Side-chain swaps in a nanobody against a Mesorhizobium head decoration protein

The target was the head decoration protein from an unclassified Mesorhizobium: MWTENVALVAHEGRHAAEFILSEGNGHISRDLGKAGATLAPGAVVKLSGNKLVSYDGTGTVAGIMMYDCVDDAIVTFIVRKAEVNGKLLTSTEQTSGEIDAGAIAGLLALGIAVR

The starting nanobody, numbered sequentially along its chain, was: QVQLQESGGGLVQPGGSLRLSCAASGTDHNMYYMGWYRQAPGKERELVASIIDDEDTYYAESVEGRFTISRDNVKNTLYLQMNSLKPEDTAMYYCRDDQRGSWGQGTQVTVSS

The predicted pose of the binder on its target:
């Protein structure tokens, strides 16, 4: 059960930011990208052409989505210098509610620690 | 859930200016990604400008330096200031909630001498 204060129950920050345990100052952990699909917060992504799509076990992990978005949206996403809760991430490959080993290795290669 | 209503379009001479507005209603949520798109007759809809989390902006090359995207989070209104308008800017202009995919109905901009 999560704790609420009476006047300021806000859930959008919790959904979008919950996977981030730490990140670099001044948003140095984030870049701009173009969405190539509908994506959810915590989705591990790769580039297909010049657009971000869900990581599917092939290709190179590009980062992690921060917020909901739809195709062709310009978005910010986590690309480096962050520590994240792996249980709150998703990829196209599923294993007992955790992202696949390829996604974890790809994030580590970017300098994103998965806990 | 969000409803978007564009306004501010019209007929203008080349070199003129227009300011488009997009009023958002039906949500208390932050809309972190919003954009302006346009569609000229016989062409595909294209992104014109995006505003990201109130801090970052993106512009298509064809409008950079002439158009400015902004928003007022108190009024839940997205703006597009369009300066130095050219005939090539003639199109139906739409705002979109780029998180959820909701579109406005569009407002026509016509630049003609």
């Amino acid at each position: 059960m999560w704790t609420e204060n009476v006047a300021l129950v806000a859930h959008e920050g919790r959904h979008a930011a919950e996977f981030i345990l730490s990140e670099g100052n001044g948003h140095i952990s984030r870049d701009l990208g173009k969405a190539g699909a509908t994506l959810a917060p915590g989705a591990v992504v790769k580039l297909s052409g010049n657009k971000l799509v869900s990581y599917d076990g092939t290709g190179t992990v590009a980062g992690i989505m921060m917020y909901d978005c739809v195709d062709d949206a310009i978005v910010t996403f986590i690309v480096r210098k962050a520590e994240v809760n792996g249980k709150l991430l998703t990829s196209t490959e599923q294993t007992s509610g955790e992202i696949d080993a390829g996604a974890i290795a790809g994030l580590l290669a970017l300098g994103i620690a998965v806990r | 859930q969000v409803q978007l209503q564009e306004s501010g379009g019209g007929l203008v001479q080349p070199g003129g200016s227009l300011r488009l507005s997009c009023a958002a209603s039906g949500t208390d949520h932050n809309m972190y990604y919003m954009g302006w798109y346009r569609q000229a007759p016989g062409k595909e809809r294209e992104l014109v400008a995006s505003i990201i989390d109130d801090e970052d902006t993106y512009y298509a090359e064809s409008v950079e330096g002439r158009f400015t995207i902004s928003r007022d989070n108190v009024k839940n209104t997205l703006y597009l200031q369009m300066n130095s308008l050219k005939p090539e800017d003639t199109a139906m202009y739409y705002c979109r909630d780029d998180q959820r995919g909701s579109w406005g109905q569009g407002t026509q901009v016509t630049v003609s001498s």

Nothing was measured at the bench; all structures and outcomes here are computed predictions.

Trial 1 made three swaps in the nanobody: Y32V in CDR1, I52L in CDR2 and R96P in CDR3. Y32 had rested against target Y67, I52 against target L32, I74 and T76, and R96 had hydrogen-bonded to the backbone of target D71. Together the swaps were predicted to make the nanobody bind far worse. No reliable pose emerged. Proline cannot replace arginine's hydrogen bond and may have distorted CDR3, but the three effects could not be separated. The start remained the reference, meaning the best design so far.

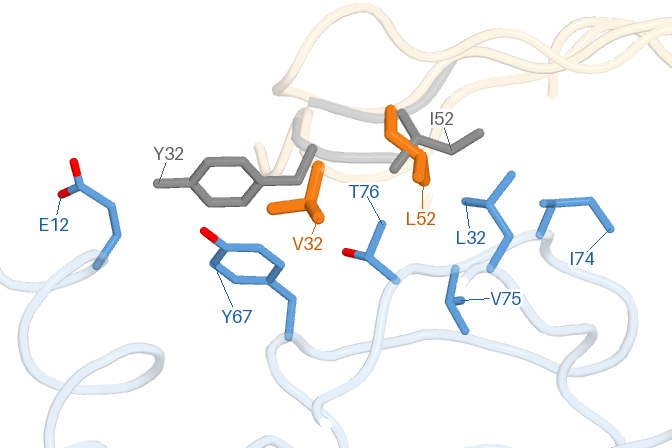
I52L and Y32V overlaid on the earlier pose near target L32, Y67 and I74, with old side chains gray, new ones orange and target residues blue. Only one of the repeated predictions is pictured each time, with dashes for its possible hydrogen bonds; only those that persist from model to model count as bonds in the text.

Trial 2 tried Y32H alone, replacing the tyrosine that lay against Y67 in a target loop. Predicted binding after this swap improved, and the variant became the reference. The histidine also packed on target Y67, as a smaller aromatic ring can, so the contacts did not explain the gain.

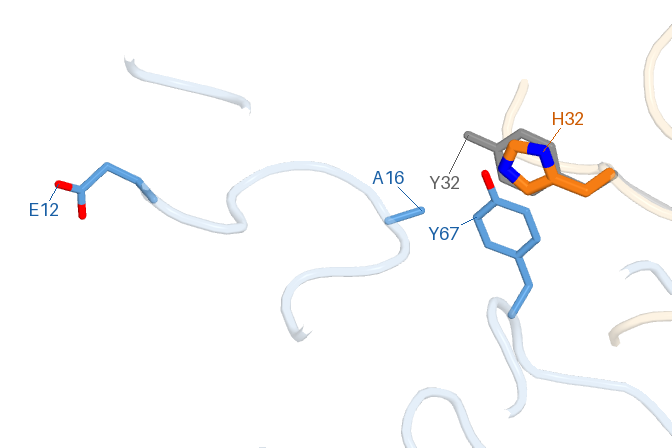
Y32H beside target E12, A16 and Y67.

Trial 3 combined Y33F, S50T and R100Y. Y33 in CDR1 had packed against target Y67, C69 and V75 and hydrogen-bonded to the backbone of target T76. S50 in CDR2 had touched target I74, while R100 in CDR3 only grazed target V70. With these swaps, binding would probably be severely compromised, according to the prediction. The nanobody could not be placed confidently. Phenylalanine lacks tyrosine's hydroxyl, so a lost hydrogen bond was one plausible cause, though it was not isolated.

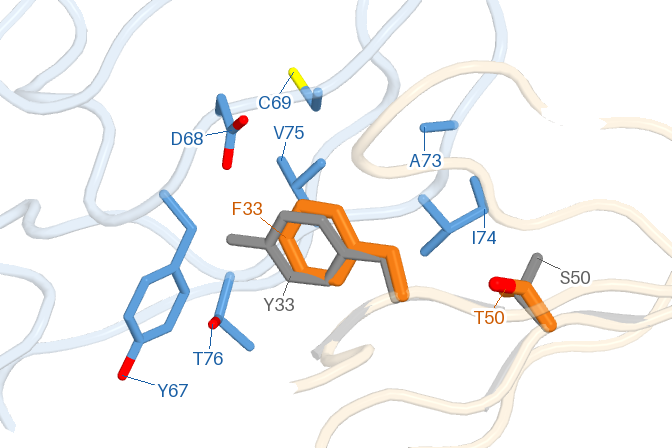
Y33F and S50T overlaid on the earlier pose near target Y67, I74 and T76.

Trial 4 paired H32Y with G101A. H32 had packed on target Y67, and G101 in CDR3 had just brushed target V70. The pair was predicted to make binding far worse, and no dependable pose was found. Because H32Y restored the original residue, this variant differed from the start only by G101A. That cast suspicion on the alanine, perhaps because CDR3 needed glycine's backbone freedom.

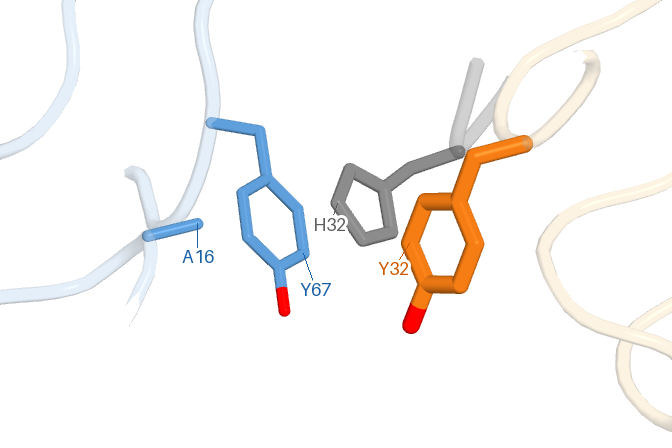
H32Y overlaid on the earlier pose beside target A16 and Y67.

Trial 5 was D98F in CDR3. The aspartate had packed on target A73, and its backbone had hydrogen-bonded to the backbone of target V70. Modelled binding after the swap was sharply reduced, with no trustworthy pose. A backbone bond does not require a particular side chain, but it does require a close approach, which the bulky ring may have prevented.

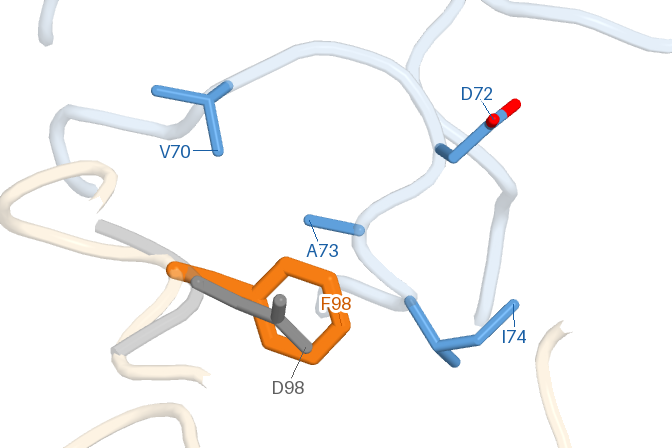
D98F overlaid on the earlier pose near target V70, D72 and A73.

Trial 6 brought in H32L and Y58R. H32 had sat against target Y67, and Y58 in CDR2 against I74 on a target strand. If both swaps were made, binding would be expected to suffer badly. The prediction gave no firm arrangement of the two proteins. Each swap removed a contacting ring, and arginine put a charge beside a hydrophobic side chain, so either could have contributed.

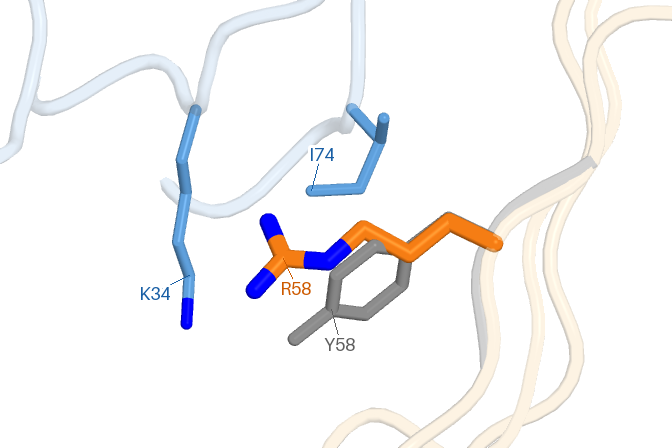
Y58R overlaid on the earlier pose near target K34 and I74.

Trial 7 tested Y33V alone, removing the ring that touched target Y67, C69 and V75 and the hydroxyl that reached the target T76 backbone. The swap was predicted to make the nanobody bind worse. Valine still touched target Y67 and V75 but lost C69 and the hydrogen bond. Nanobody I52 traded target I74 for Y67 and V75, nanobody D53 gained a hydrogen bond to target Y67, and nanobody Q99 lost its bond to the target D68 backbone. Valine was probably too short for the site, and the rearrangement apparently did not compensate.

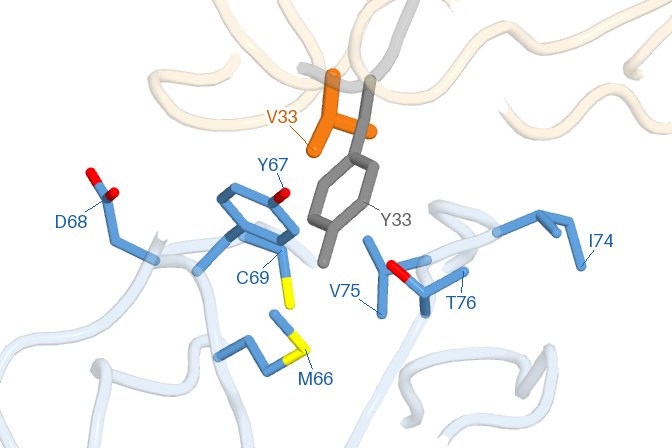
Y33V among target Y67, C69, V75 and T76.

Trial 8 enlarged the same residue with Y33W, where tyrosine had lain against target Y67, C69 and V75. Computed binding after this swap was greatly reduced. There was no reliable pose to inspect, but the wider indole probably could not match both the fit and the hydrogen-bond geometry of tyrosine.

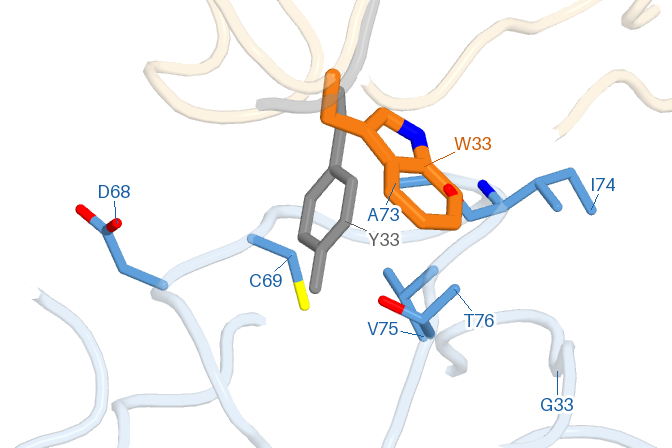
Y33W overlaid on the earlier pose near target C69, V75 and T76.

Trial 9 used Y33D, exchanging that ring and its link to target T76 for a short acid. With aspartate there, the prediction was that binding would be heavily compromised. No convincing complex formed. A carboxylate is costly to bury and offers little packing surface, which likely suited the patch around target C69 and V75 poorly.

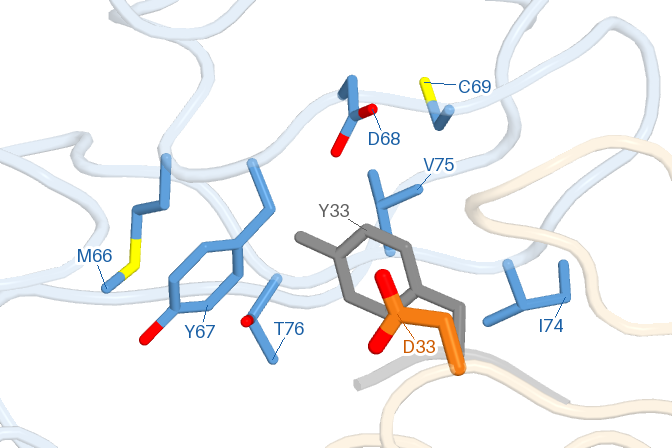
Y33D overlaid on the earlier pose near target Y67, D68, C69 and V75.

Trial 10 shortened two side chains with Y33A and R96S. Both had hydrogen-bonded to the target backbone, Y33 at T76 and R96 at D71, and Y33 had also supplied its ring contacts. The swaps were predicted to make binding far worse, and the pose was left uncertain. Losing anchors in two CDRs at once was a reasonable explanation, though the share of each was unknown.

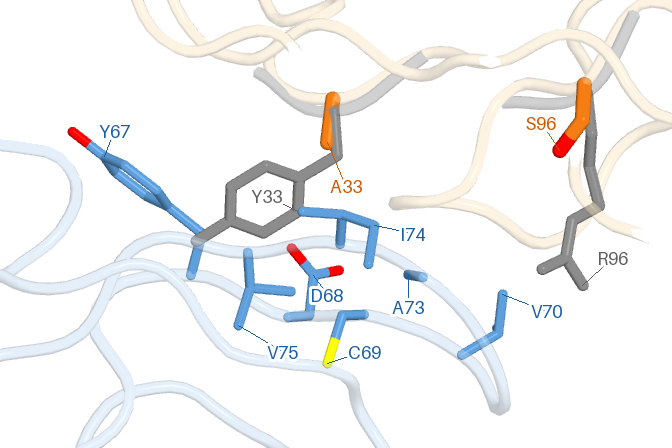
Y33A and R96S overlaid on the earlier pose near target Y67, C69, V70 and V75.

Trial 11, still built on the Y32H reference, combined H32Y, I52L and E55D. H32 had packed on target Y67 and I52 on target L32, I74 and T76, while E55 in CDR2 hardly reached target H27. Predicted binding after these swaps improved, and this became the reference.

Y32 again lay against target Y67, L52 kept the isoleucine's partners and added target V75, and D55 made no lasting contact. Nanobody Y33 gained another hydrogen bond to target T76, and nanobody D53 gained a salt bridge with target R30 and packing on target Y67. Leucine's different branching may have let CDR2 settle more snugly, but no single swap could be credited. The result also showed that I52L, present in trial 1, was tolerated in different company.

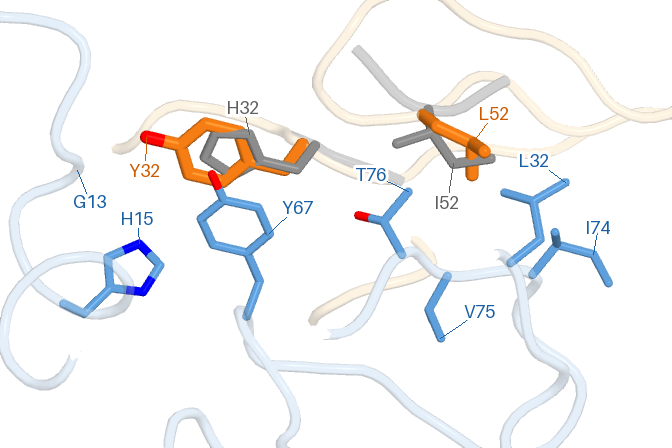
I52L and H32Y with target L32, Y67, I74, V75 and T76.

Trial 12 made Y33M, S50A and D98E. Y33 had held its ring contacts and two hydrogen bonds to target T76, S50 had touched target I74, and D98 had met target V70 and A73. Were these swaps made, binding would be expected to be far weaker. No pose could be assigned with confidence. Methionine has neither ring nor hydroxyl, which made it a likely contributor, although the other swaps were not tested alone.

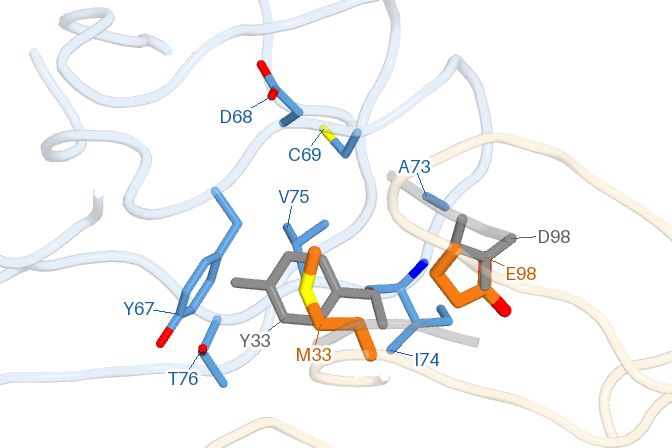
Y33M and D98E near target Y67, C69, A73 and T76.

Trial 13 changed CDR2 with D53E and D56I. D53 had formed the salt bridge with target R30, hydrogen-bonded to target Y67 and T76, and packed on that Y67. D56 had no consistent partner. The pair was predicted to make the nanobody bind better, and it was carried forward as the reference.

E53 kept the salt bridge, the bond to target T76 and the packing on target Y67. It gave up the hydrogen bond to Y67 but added packing on T76. I56 only skimmed target L32, which nanobody L52 no longer packed on. The longer acid may have reached the arginine more comfortably, or removing a charge near the target leucine may have helped.

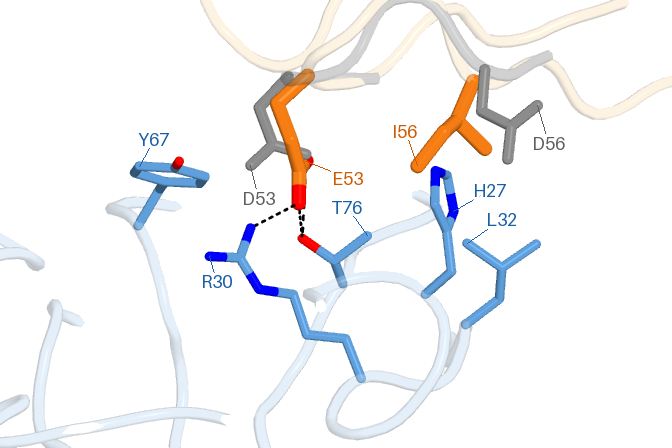
D53E and D56I near target R30, L32, Y67 and T76, with the old nanobody overlaid on the new pose.

Trial 14 combined N30R, L52E and D98G. N30 in CDR1 had lightly touched target N5, L52 had packed on target I74 and V75, and D98 had paired with the target V70 backbone and touched target A73. Modelled binding after these swaps fell steeply, leaving no credible pose. Glutamate probably sat badly against two hydrophobic strand residues, and glycine may have loosened CDR3, but neither idea was tested separately.

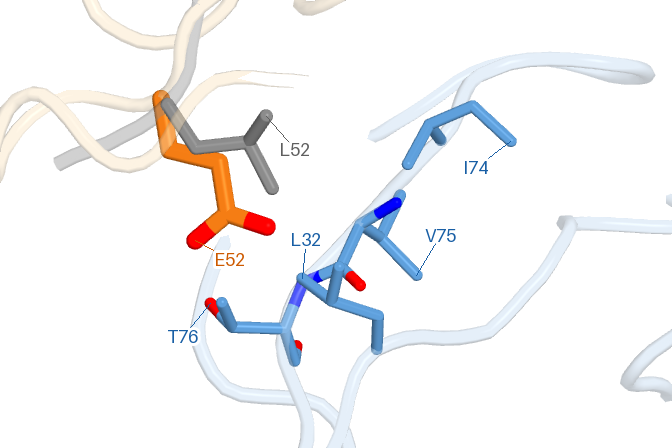
L52E overlaid on the earlier pose near target L32, I74, V75 and T76.

Trial 15 returned to Y33W, now in a reference whose tyrosine bonded twice to target T76 while packing on target Y67, C69 and V75. With tryptophan there, binding would probably be badly compromised, by the prediction. The pose shifted. W33 packed on target M65, Y67, C69, V75 and T76 but made neither hydrogen bond, and nanobody Q99 lost its bond to the target D68 backbone. Broader packing apparently could not repay the lost polar contacts.

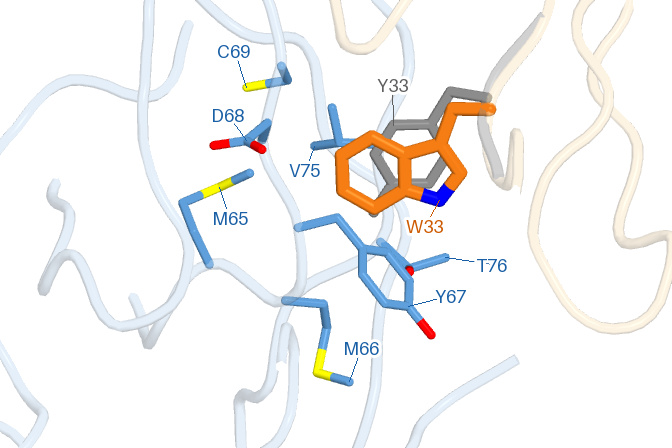
Y33W among target M65, Y67, C69, V75 and T76.

Trial 16 was S50P, at the small CDR2 residue lying against target I74. The swap was predicted to make the nanobody bind far worse. Proline still touched target I74, but the pose moved and nanobody Y58 lost its contact with that residue. Proline restricts the backbone and lacks an amide hydrogen, so it may have distorted the strand leading into CDR2.

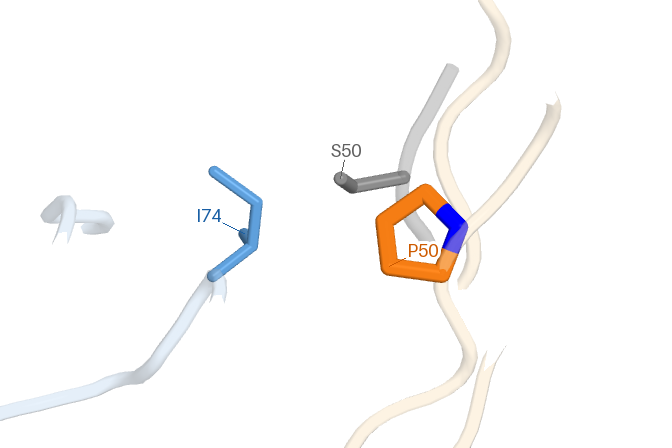
S50P beside target I74.

Trial 17 made Y33D, S50G and E53G. Y33 had engaged target Y67, C69, V75 and T76, S50 had touched target I74, and E53 had bridged to target R30 while contacting target Y67 and T76. Predicted binding after these swaps was drastically reduced, and the placement was unreliable. Y33D had already done badly alone in an earlier reference, and the two glycines probably removed further support.

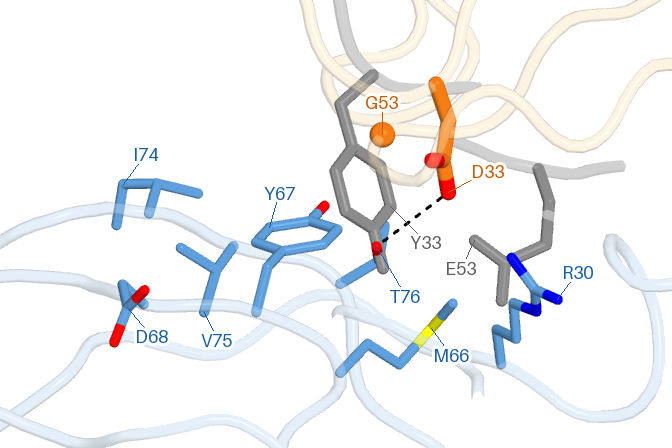
Y33D and E53G near target R30, Y67, V75 and T76.

The best design overall came from trial 13 and carried I52L, D53E, E55D and D56I, with position 32 back at its original tyrosine: QVQLQESGGGLVQPGGSLRLSCAASGTDHNMYYMGWYRQAPGKERELVASILEDDITYYAESVEGRFTISRDNVKNTLYLQMNSLKPEDTAMYYCRDDQRGSWGQGTQVTVSS

It was predicted to bind far better than the start, with a confidently modelled interface. Beyond the contacts already described, nanobody M31 and framework residues A24, N73 and N76 packed on target W2, and the backbone of nanobody H29 hydrogen-bonded to target T3.

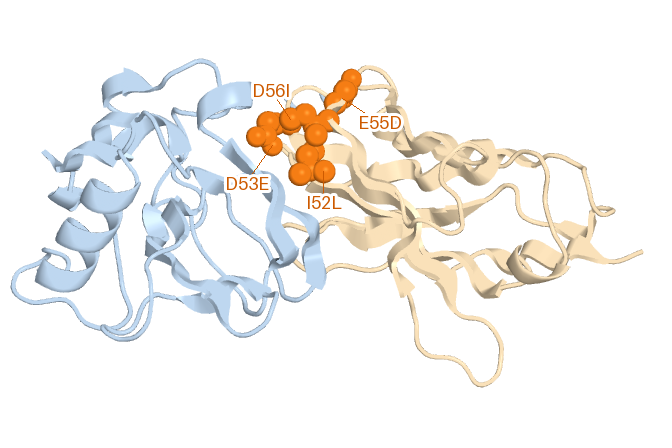
The whole final complex, with the target pale blue, the nanobody pale orange and side chains that differ from the start as orange spheres.

For this target, the predictions favored tyrosine at nanobody position 33, where one side chain could both pack on target Y67, C69 and V75 and hydrogen-bond to target T76. The better designs also kept a ring at position 32, histidine or tyrosine, against target Y67. Around target I74 they had nanobody L47, a small S50, a hydrophobic L52 and an aromatic Y58. An acid at position 53 paired with target R30, and glutamate there did best, tested together with I56. In CDR3, they retained R96, D98 and Q99, which hydrogen-bonded to the target loop backbone at D71, V70 and D68, along with G101.

The predictions argued against smaller, larger or charged replacements for Y33, proline at position 50 and a bulky ring at position 98. Charges at positions 52 and 58, facing the target's hydrophobic strand, also looked best avoided, though that evidence came only from combined swaps.